User: The target is a nucleotidyltransferase from Cytophagales.

Target sequence: MVQNKQEVFQLIQNHQPAIKQLGAERIGLFGSFVREEQKDGSDVDLVVEFTEGKKTYRNFMNLADYLEALLNRKVELVTWESLASFVKRNVQEEIEYVTFID

Starting binder: SFKKKVKELLENAKDPKELFKEFSKIALEYAEENNLPEKYVRRMRAMVLLNESDDVEVDISVEDFVELLKKLADGKITVDEFLKEFFKLFQ

Structure prediction before any mutation:
């Protein structure tokens, strides 16, 4: 079970081949984990940006399941398009992206 | 009831994407009202939000989805059985 922002970033980066195969171009962290305010019950809040042509229901659902198994925590996975304008602005102010290495 | 709403949806939906979009809303409402496992609620909520995108591709079998809805509406499977099979459509 991930305990902090650094563990989230490390696990996602270390498993980027599988995450990219599920269509993700970028993954961003927001919410309590990015602010380092997480508690034992906190979800991990993630934005996914899909590679063009890879934004599909299967990819989204499989990615959410994969990330929950990987991080061993509940994951709230969203896209920018799914966020109300008010929420989107708040997320944009705090989001930190995982660096994917080619 | 959930089965009644599904039956009405099958009778009234104009196309498969509309069917899927409207079903997601009905399923989320049911999941929240019936205290289903939190994972199901999270996935249904995520699906309702994903439907707000106009560029998301429906890449599950529409025929399998419709058949599953018909089985539920006809009482041939329970809601629990339906939900398990529904999430398999994405695997």

Reply: All structures and outcomes here are a model's predictions, plausible but untested by experiment.

User: What do the binder substitutions M47->L/D54->E do in the first round?

Reply: The modelled interaction gets stronger, and this design becomes the parent for the next round. In the binder's third helix, M47 rests against target M61, while L47 reaches both target M61 and Y57. Loop position 54 has no steady contact before or after, so broader hydrophobic packing is the likelier cause, though neither substitution is tested alone.

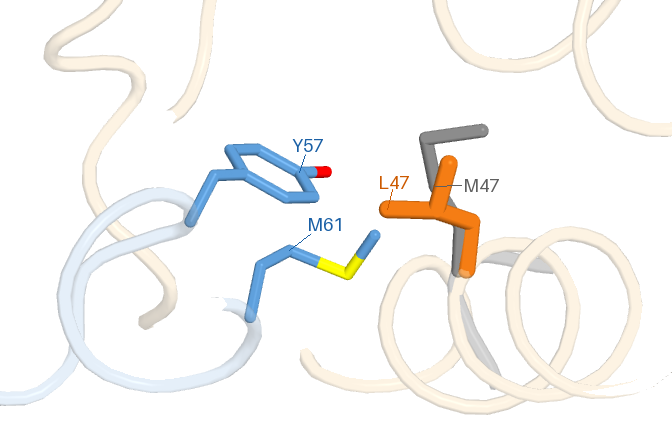
Binder M47->L beside target Y57 and M61, with the old side chain gray, the new one orange and target residues blue. Throughout, dashed lines are the polar contacts of just the one model drawn; some don't hold up in repeat predictions, and the text doesn't count them.

User: How does N51->W/D59->Q fare?

Reply: It makes the modelled interaction much weaker, so the parent stays. Binder N51 hydrogen-bonds to target Y57, and binder D59, in the following loop, bonds to target T56 and the backbone of target Y57 and R58. The variant cannot be placed reliably. Either larger side chain might disrupt these short-range bonds.

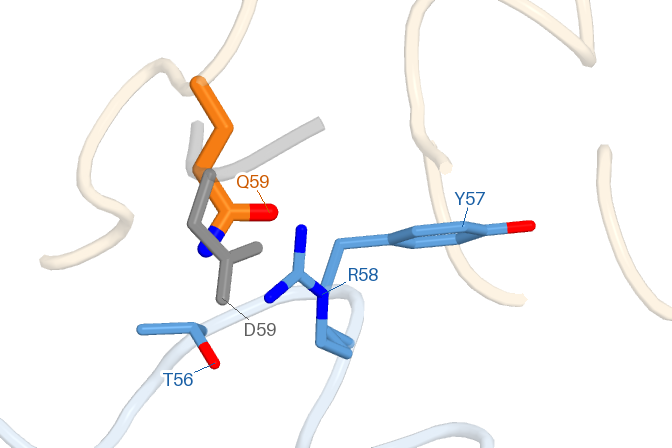
Binder D59->Q with target T56, Y57 and R58.

User: And S53->L/D59->Q?

Reply: Again the modelled interaction is far weaker, with no dependable pose. Leucine cannot supply the side-chain hydrogen bond from binder loop residue S53 to target K55. D59->Q is common to both rounds, which makes it a suspect without isolating it.

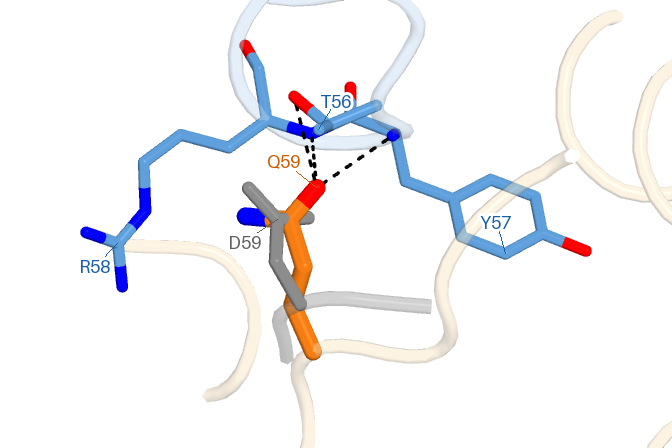
Binder D59->Q near target T56, Y57 and R58.

User: What about L47->F/D59->P?

Reply: The modelled interaction weakens sharply. Binder F47 keeps target Y57 but loses target M61, and binder P59 merely leans on target Y57, without the aspartate's hydrogen bonds. The whole binder shifts, and its E38 and R42 stop packing against target K74. Ring bulk, the loss of a polar anchor, or both may drive the move.

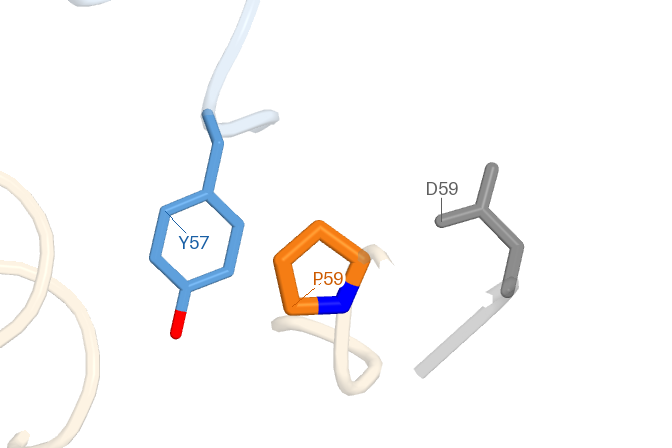
Binder D59->P beside target Y57, with the old binder laid onto the new pose.

User: What happens with R42->K/L50->K?

Reply: A much weaker modelled interaction results. In the parent's third helix, R42 forms a salt bridge with target E68 and lies against target K74, while L50 sits against target Y57 and F60. The variant finds no reliable placement. Lysine preserves the charge at 42, so putting a charge against two aromatic rings at 50 seems the harsher change.

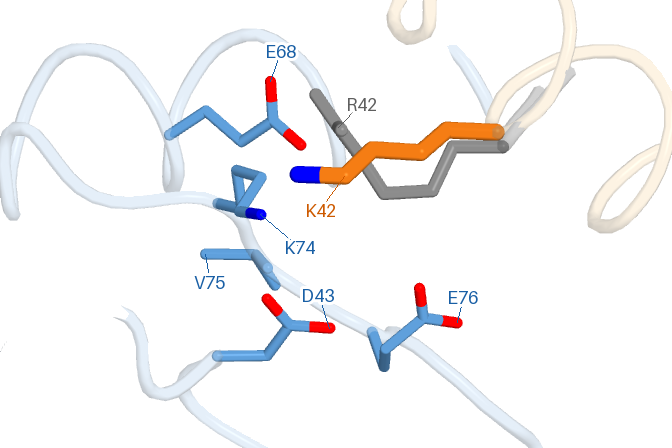
Binder R42->K, laid onto the parent's pose, with target D43, E68, K74, V75 and E76.

User: Where does N51->L/V58->W lead?

Reply: To a weaker modelled interaction. Binder L51 still touches target Y57 but cannot hydrogen-bond to it. In the binder's loop, W58 meets that same tyrosine, as valine does, while I60 loses contact with target R58. Extra hydrophobic bulk apparently does not repay those losses.

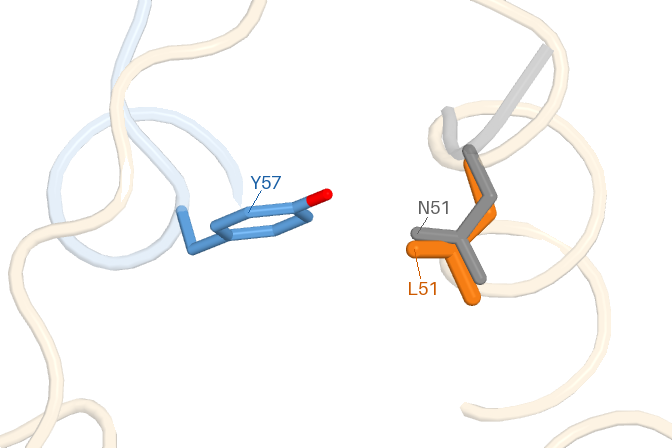
Binder N51->L next to target Y57.

User: What does L50->D/E52->N give?

Reply: The modelled interaction becomes far weaker, and no pose can be trusted. Binder E52 only grazes target E81, whereas binder L50 covers target Y57 and F60. A short, charged aspartate is costly to bury, so position 50 is the more probable culprit.

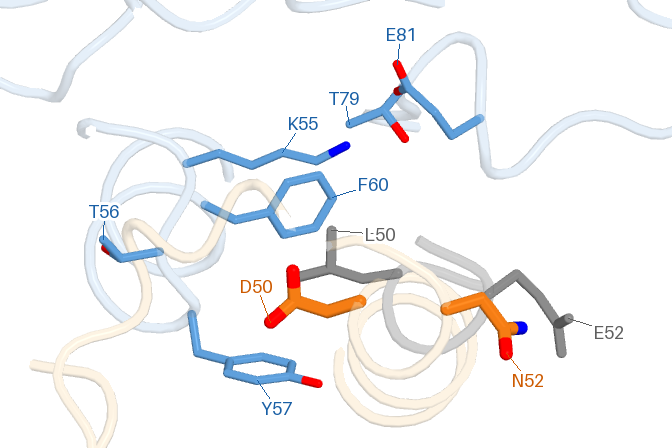
Binder L50->D/E52->N, laid onto the parent's pose, with target K55, T56, Y57, F60, T79 and E81.

User: How about A46->N/N51->S/E52->K/S61->D?

Reply: This strengthens the modelled interaction, and all four substitutions pass into the new parent. Binder N46 keeps alanine's contact with target F60, and binder S51 preserves the hydrogen bond to target Y57. Binder K52 and D61 have no steady partners. One like-charge pairing disappears, binder D55 with target E81, but another appears, binder R42 with target K74. The contacts do not clearly explain the gain.

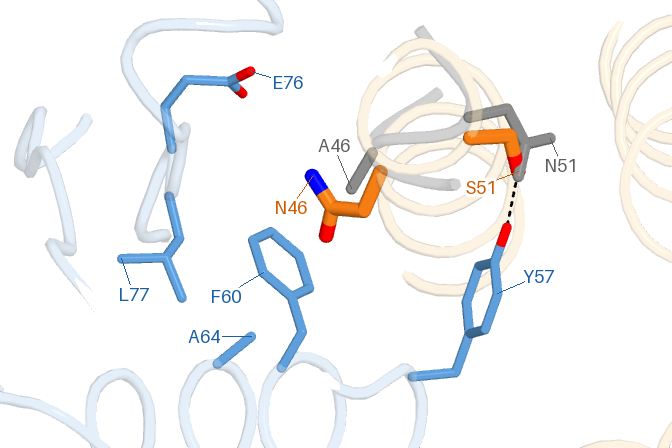
Binder A46->N/N51->S among target Y57, F60, A64, E76 and L77.

User: What comes of L50->W/F90->H?

Reply: The modelled interaction gets much weaker. Binder W50 adds target K55 and T56 to leucine's partners. In the binder's fifth helix, H90 retains phenylalanine's contacts and adds others, including a hydrogen bond to target D65. However, binder S51 loses its bond to target Y57, binder R43 leaves target M61, and binder K39 loses a salt bridge to target D65. The new contacts seem to displace more useful ones.

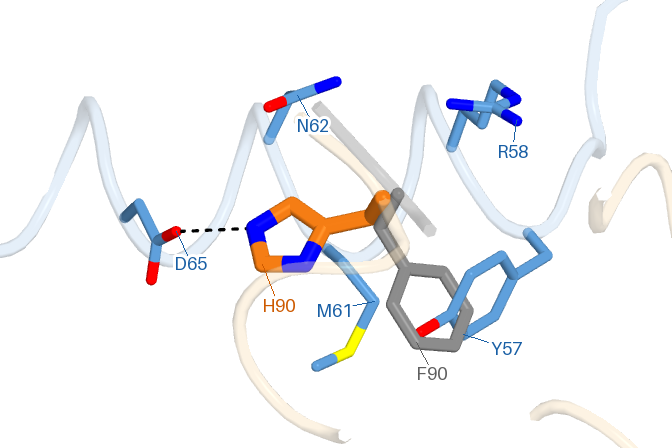
Binder F90->H with target Y57, R58, M61, N62 and D65.

User: And D55->N/I60->V?

Reply: That pair weakens the modelled interaction. Binder D55 forms a salt bridge with target K55, which neutral asparagine hardly touches. Likewise, binder I60 rests on target R58, which the shorter valine scarcely reaches. Both charge and reach may matter in this loop.

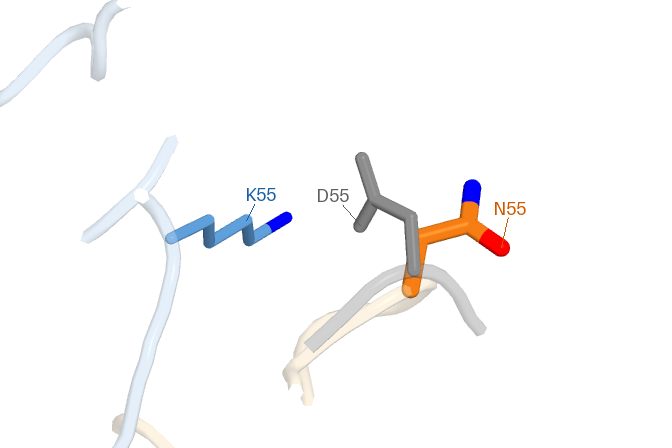
Binder D55->N beside target K55.

User: What is the effect of R42->Q/F90->G?

Reply: The modelled interaction is much weaker than the parent's. Binder Q42 gains a hydrogen bond to the backbone of target V75 but gives up the salt bridge to target E68. Binder G90 keeps the backbone bond to target N62, yet has no ring to cover target Y57 and M61. Either loss could be responsible.

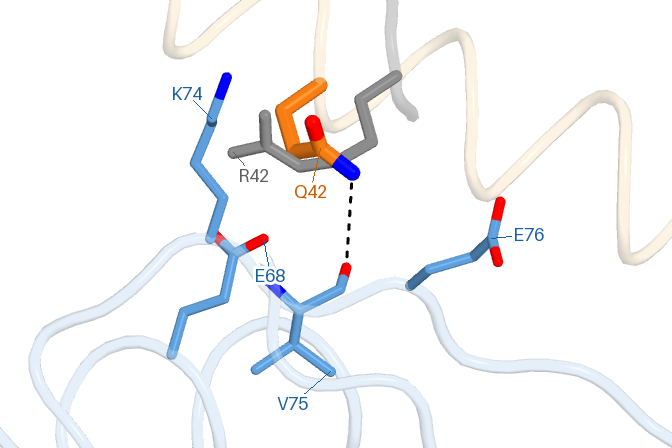
Binder R42->Q with target E68, K74, V75 and E76.

User: And R42->E/F90->D, at the same positions?

Reply: Here too the modelled interaction weakens greatly, and the binder has no credible placement. In the parent's pose, binder E42 would face the like-charged target E68, and binder D90 would bring a charge to target Y57 and M61. Both are plausible mismatches.

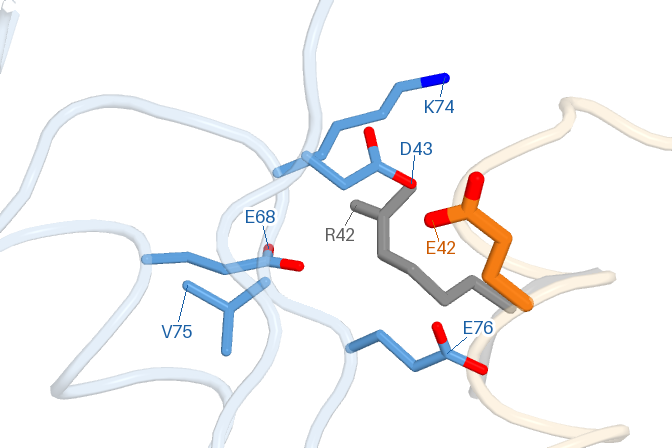
Binder R42->E with target D43, E68, K74, V75 and E76.

User: How does E38->D/D59->N turn out?

Reply: The modelled interaction gets weaker. Binder D38, in the third helix, keeps the salt bridge to target K74 but loses glutamate's packing there. Binder N59 still bonds to target T56 and the backbone of target R58, but no longer to that of target Y57. Binder S51 also loses its hydrogen bond. A carboxylate, with two accepting oxygens, may suit consecutive backbone NH groups better than an amide does.

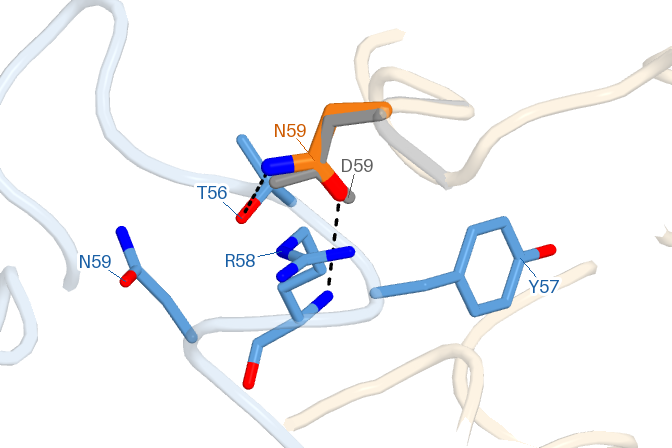
Binder D59->N with target T56, Y57, R58 and N59.

User: What about S51->T/I60->M?

Reply: It leaves the modelled interaction far weaker. Despite its hydroxyl, binder T51 only presses against target Y57 without a hydrogen bond. Binder M60 contacts target Y57 instead of R58, and binder R43 comes away from target M61 and A64. Altered branching may be enough to upset the fit.

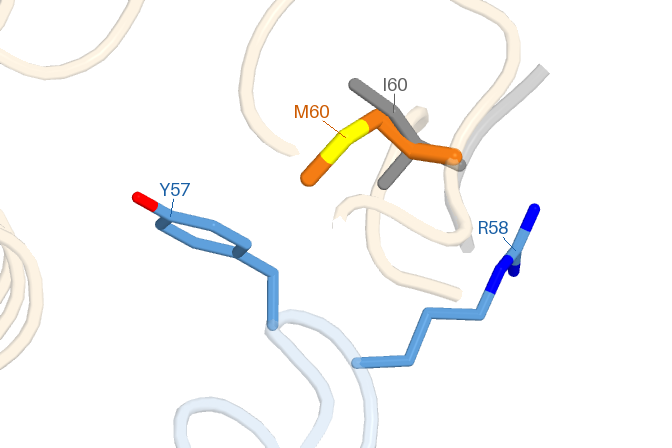
Binder I60->M near target Y57 and R58.

User: What follows from R43->V/L47->I?

Reply: A weaker modelled interaction. Binder R43 stretches from the third helix across target M61 and A64 and forms salt bridges with target D65 and E68; valine only brushes target M61. Binder I47 holds target Y57 but loses target M61. Lost charge pairing and poorer coverage of the methionine probably both contribute.

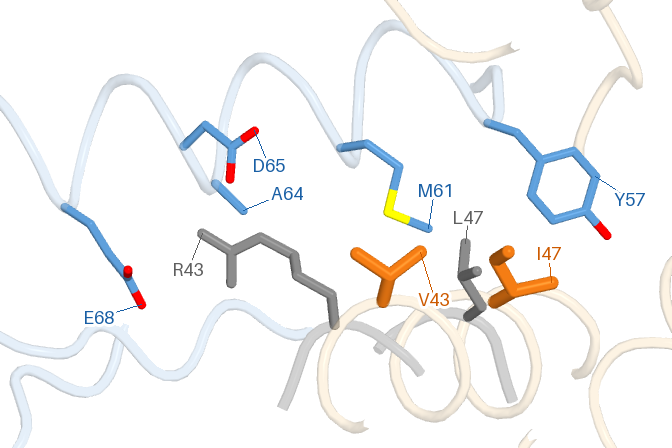
Binder R43->V/L47->I with target Y57, M61, A64, D65 and E68.

User: How does L49->N/D55->N compare with the parent?

Reply: Its modelled interaction is weaker. Binder L49, in the third helix, just skims target E76 and S82, whereas N49 hydrogen-bonds to target E76 and the backbone of target L77, and touches target V78. But binder N55 again forfeits the salt bridge to target K55. The new bonds, which compete with water, seem too little to compensate.

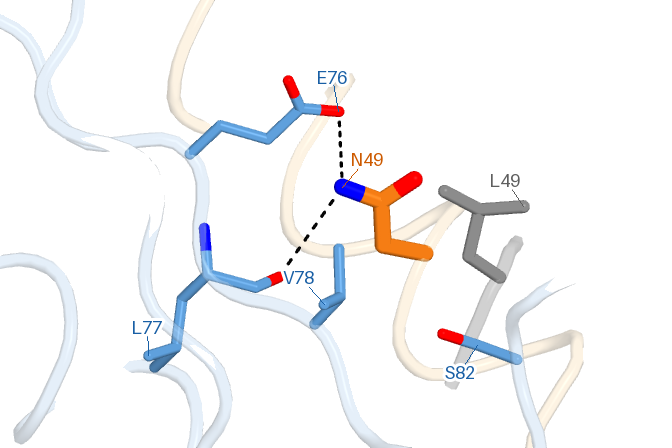
Binder L49->N with target E76, L77, V78 and S82.

User: What does N46->G/D64->E do?

Reply: The modelled interaction grows stronger, making this the new parent. Binder G46 has little of asparagine's contact with target F60, and position 64, in the binder's fourth helix, has no steady partner either way. Binder L49 now settles against target S82, and binder S53 against target K55. Removing a side chain may let the helix seat more closely, though that substitution is not isolated.

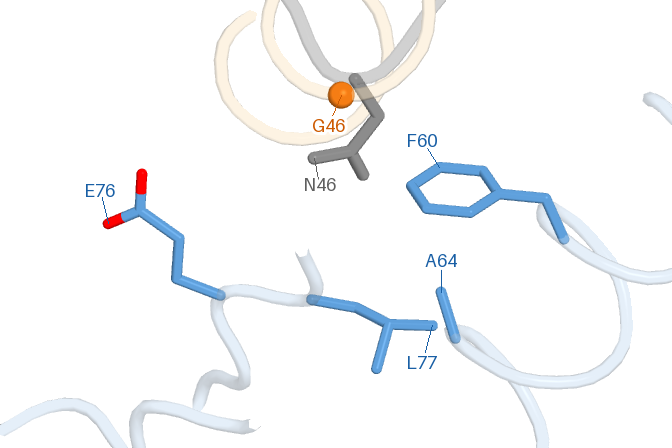
Binder N46->G with target F60, A64, E76 and L77.

User: And G46->N/L49->Q?

Reply: The modelled interaction weakens, so the parent stands. Binder N46 regains target F60, and binder Q49 contacts target V78 instead of S82. Meanwhile binder R43 loses target A64 and its salt bridge to target E68, and binder S51 loses its bond to target Y57. This fits a preference for glycine over asparagine at 46, although the glutamine may share the blame.

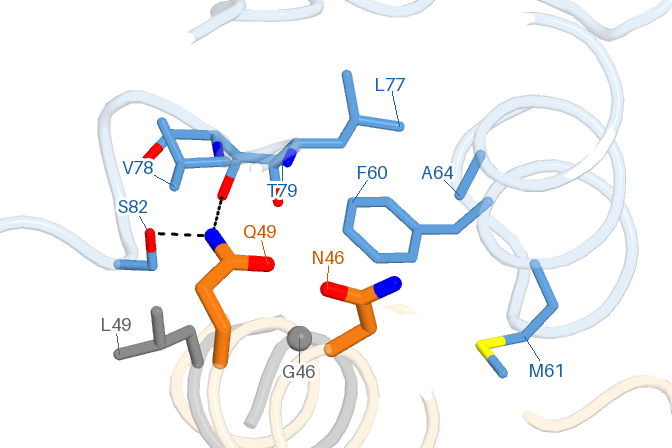
Binder G46->N/L49->Q with target F60, M61, A64, L77, V78, T79 and S82.

User: Which design comes out best overall?

Reply: The parent formed by N46->G/D64->E, whose modelled interaction is much stronger than the starting binder's and whose interface is confidently predicted. Relative to the start, it carries A46->G/M47->L/N51->S/E52->K/D54->E/S61->D/D64->E.

Its sequence: SFKKKVKELLENAKDPKELFKEFSKIALEYAEENNLPEKYVRRMRGLVLLSKSEDVEVDIDVEEFVELLKKLADGKITVDEFLKEFFKLFQ

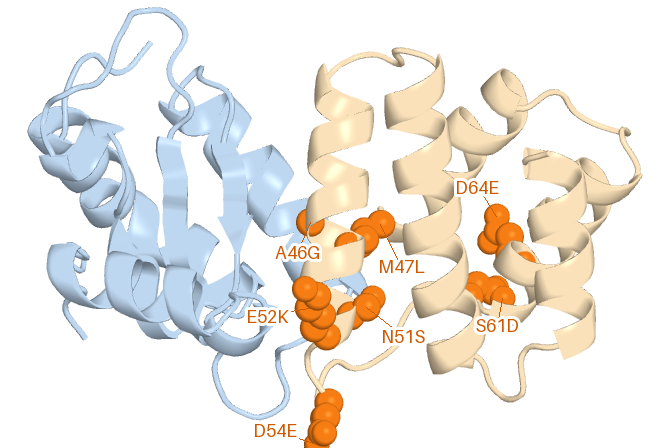
The whole final complex, with the target pale blue, the binder pale orange and side chains that differ from the start as orange spheres.

User: What does this target want from a binder?

Reply: The predictions favor hydrophobic cover for target Y57, F60 and M61, supplied by binder L47, L50 and F90, with binder F20 and F87 alongside. Around that patch they favor complementary charges: binder R42 and R43 for target E68 and D65, binder E38 for target K74, and binder D55 for target K55.

The binder's loop follows target K55 through R58, with backbone hydrogen bonds from binder E57. The preferred binder residues there are serine at 53, aspartate at 59 to accept hydrogen bonds, and isoleucine at 60 to meet target R58. In the third helix, the predictions favor a small hydrogen-bonding residue at 51, leucine at 49 and probably glycine at 46.

Because the substitutions come in groups, each preference is an inference. Together, the predictions argue against charge or extra bulk at binder position 50, replacing the phenylalanine at 90, neutralizing 55 or 59, and giving up the arginines at 42 and 43. They favor keeping the hydrophobic patch and its polar anchors intact over adding contacts at their expense.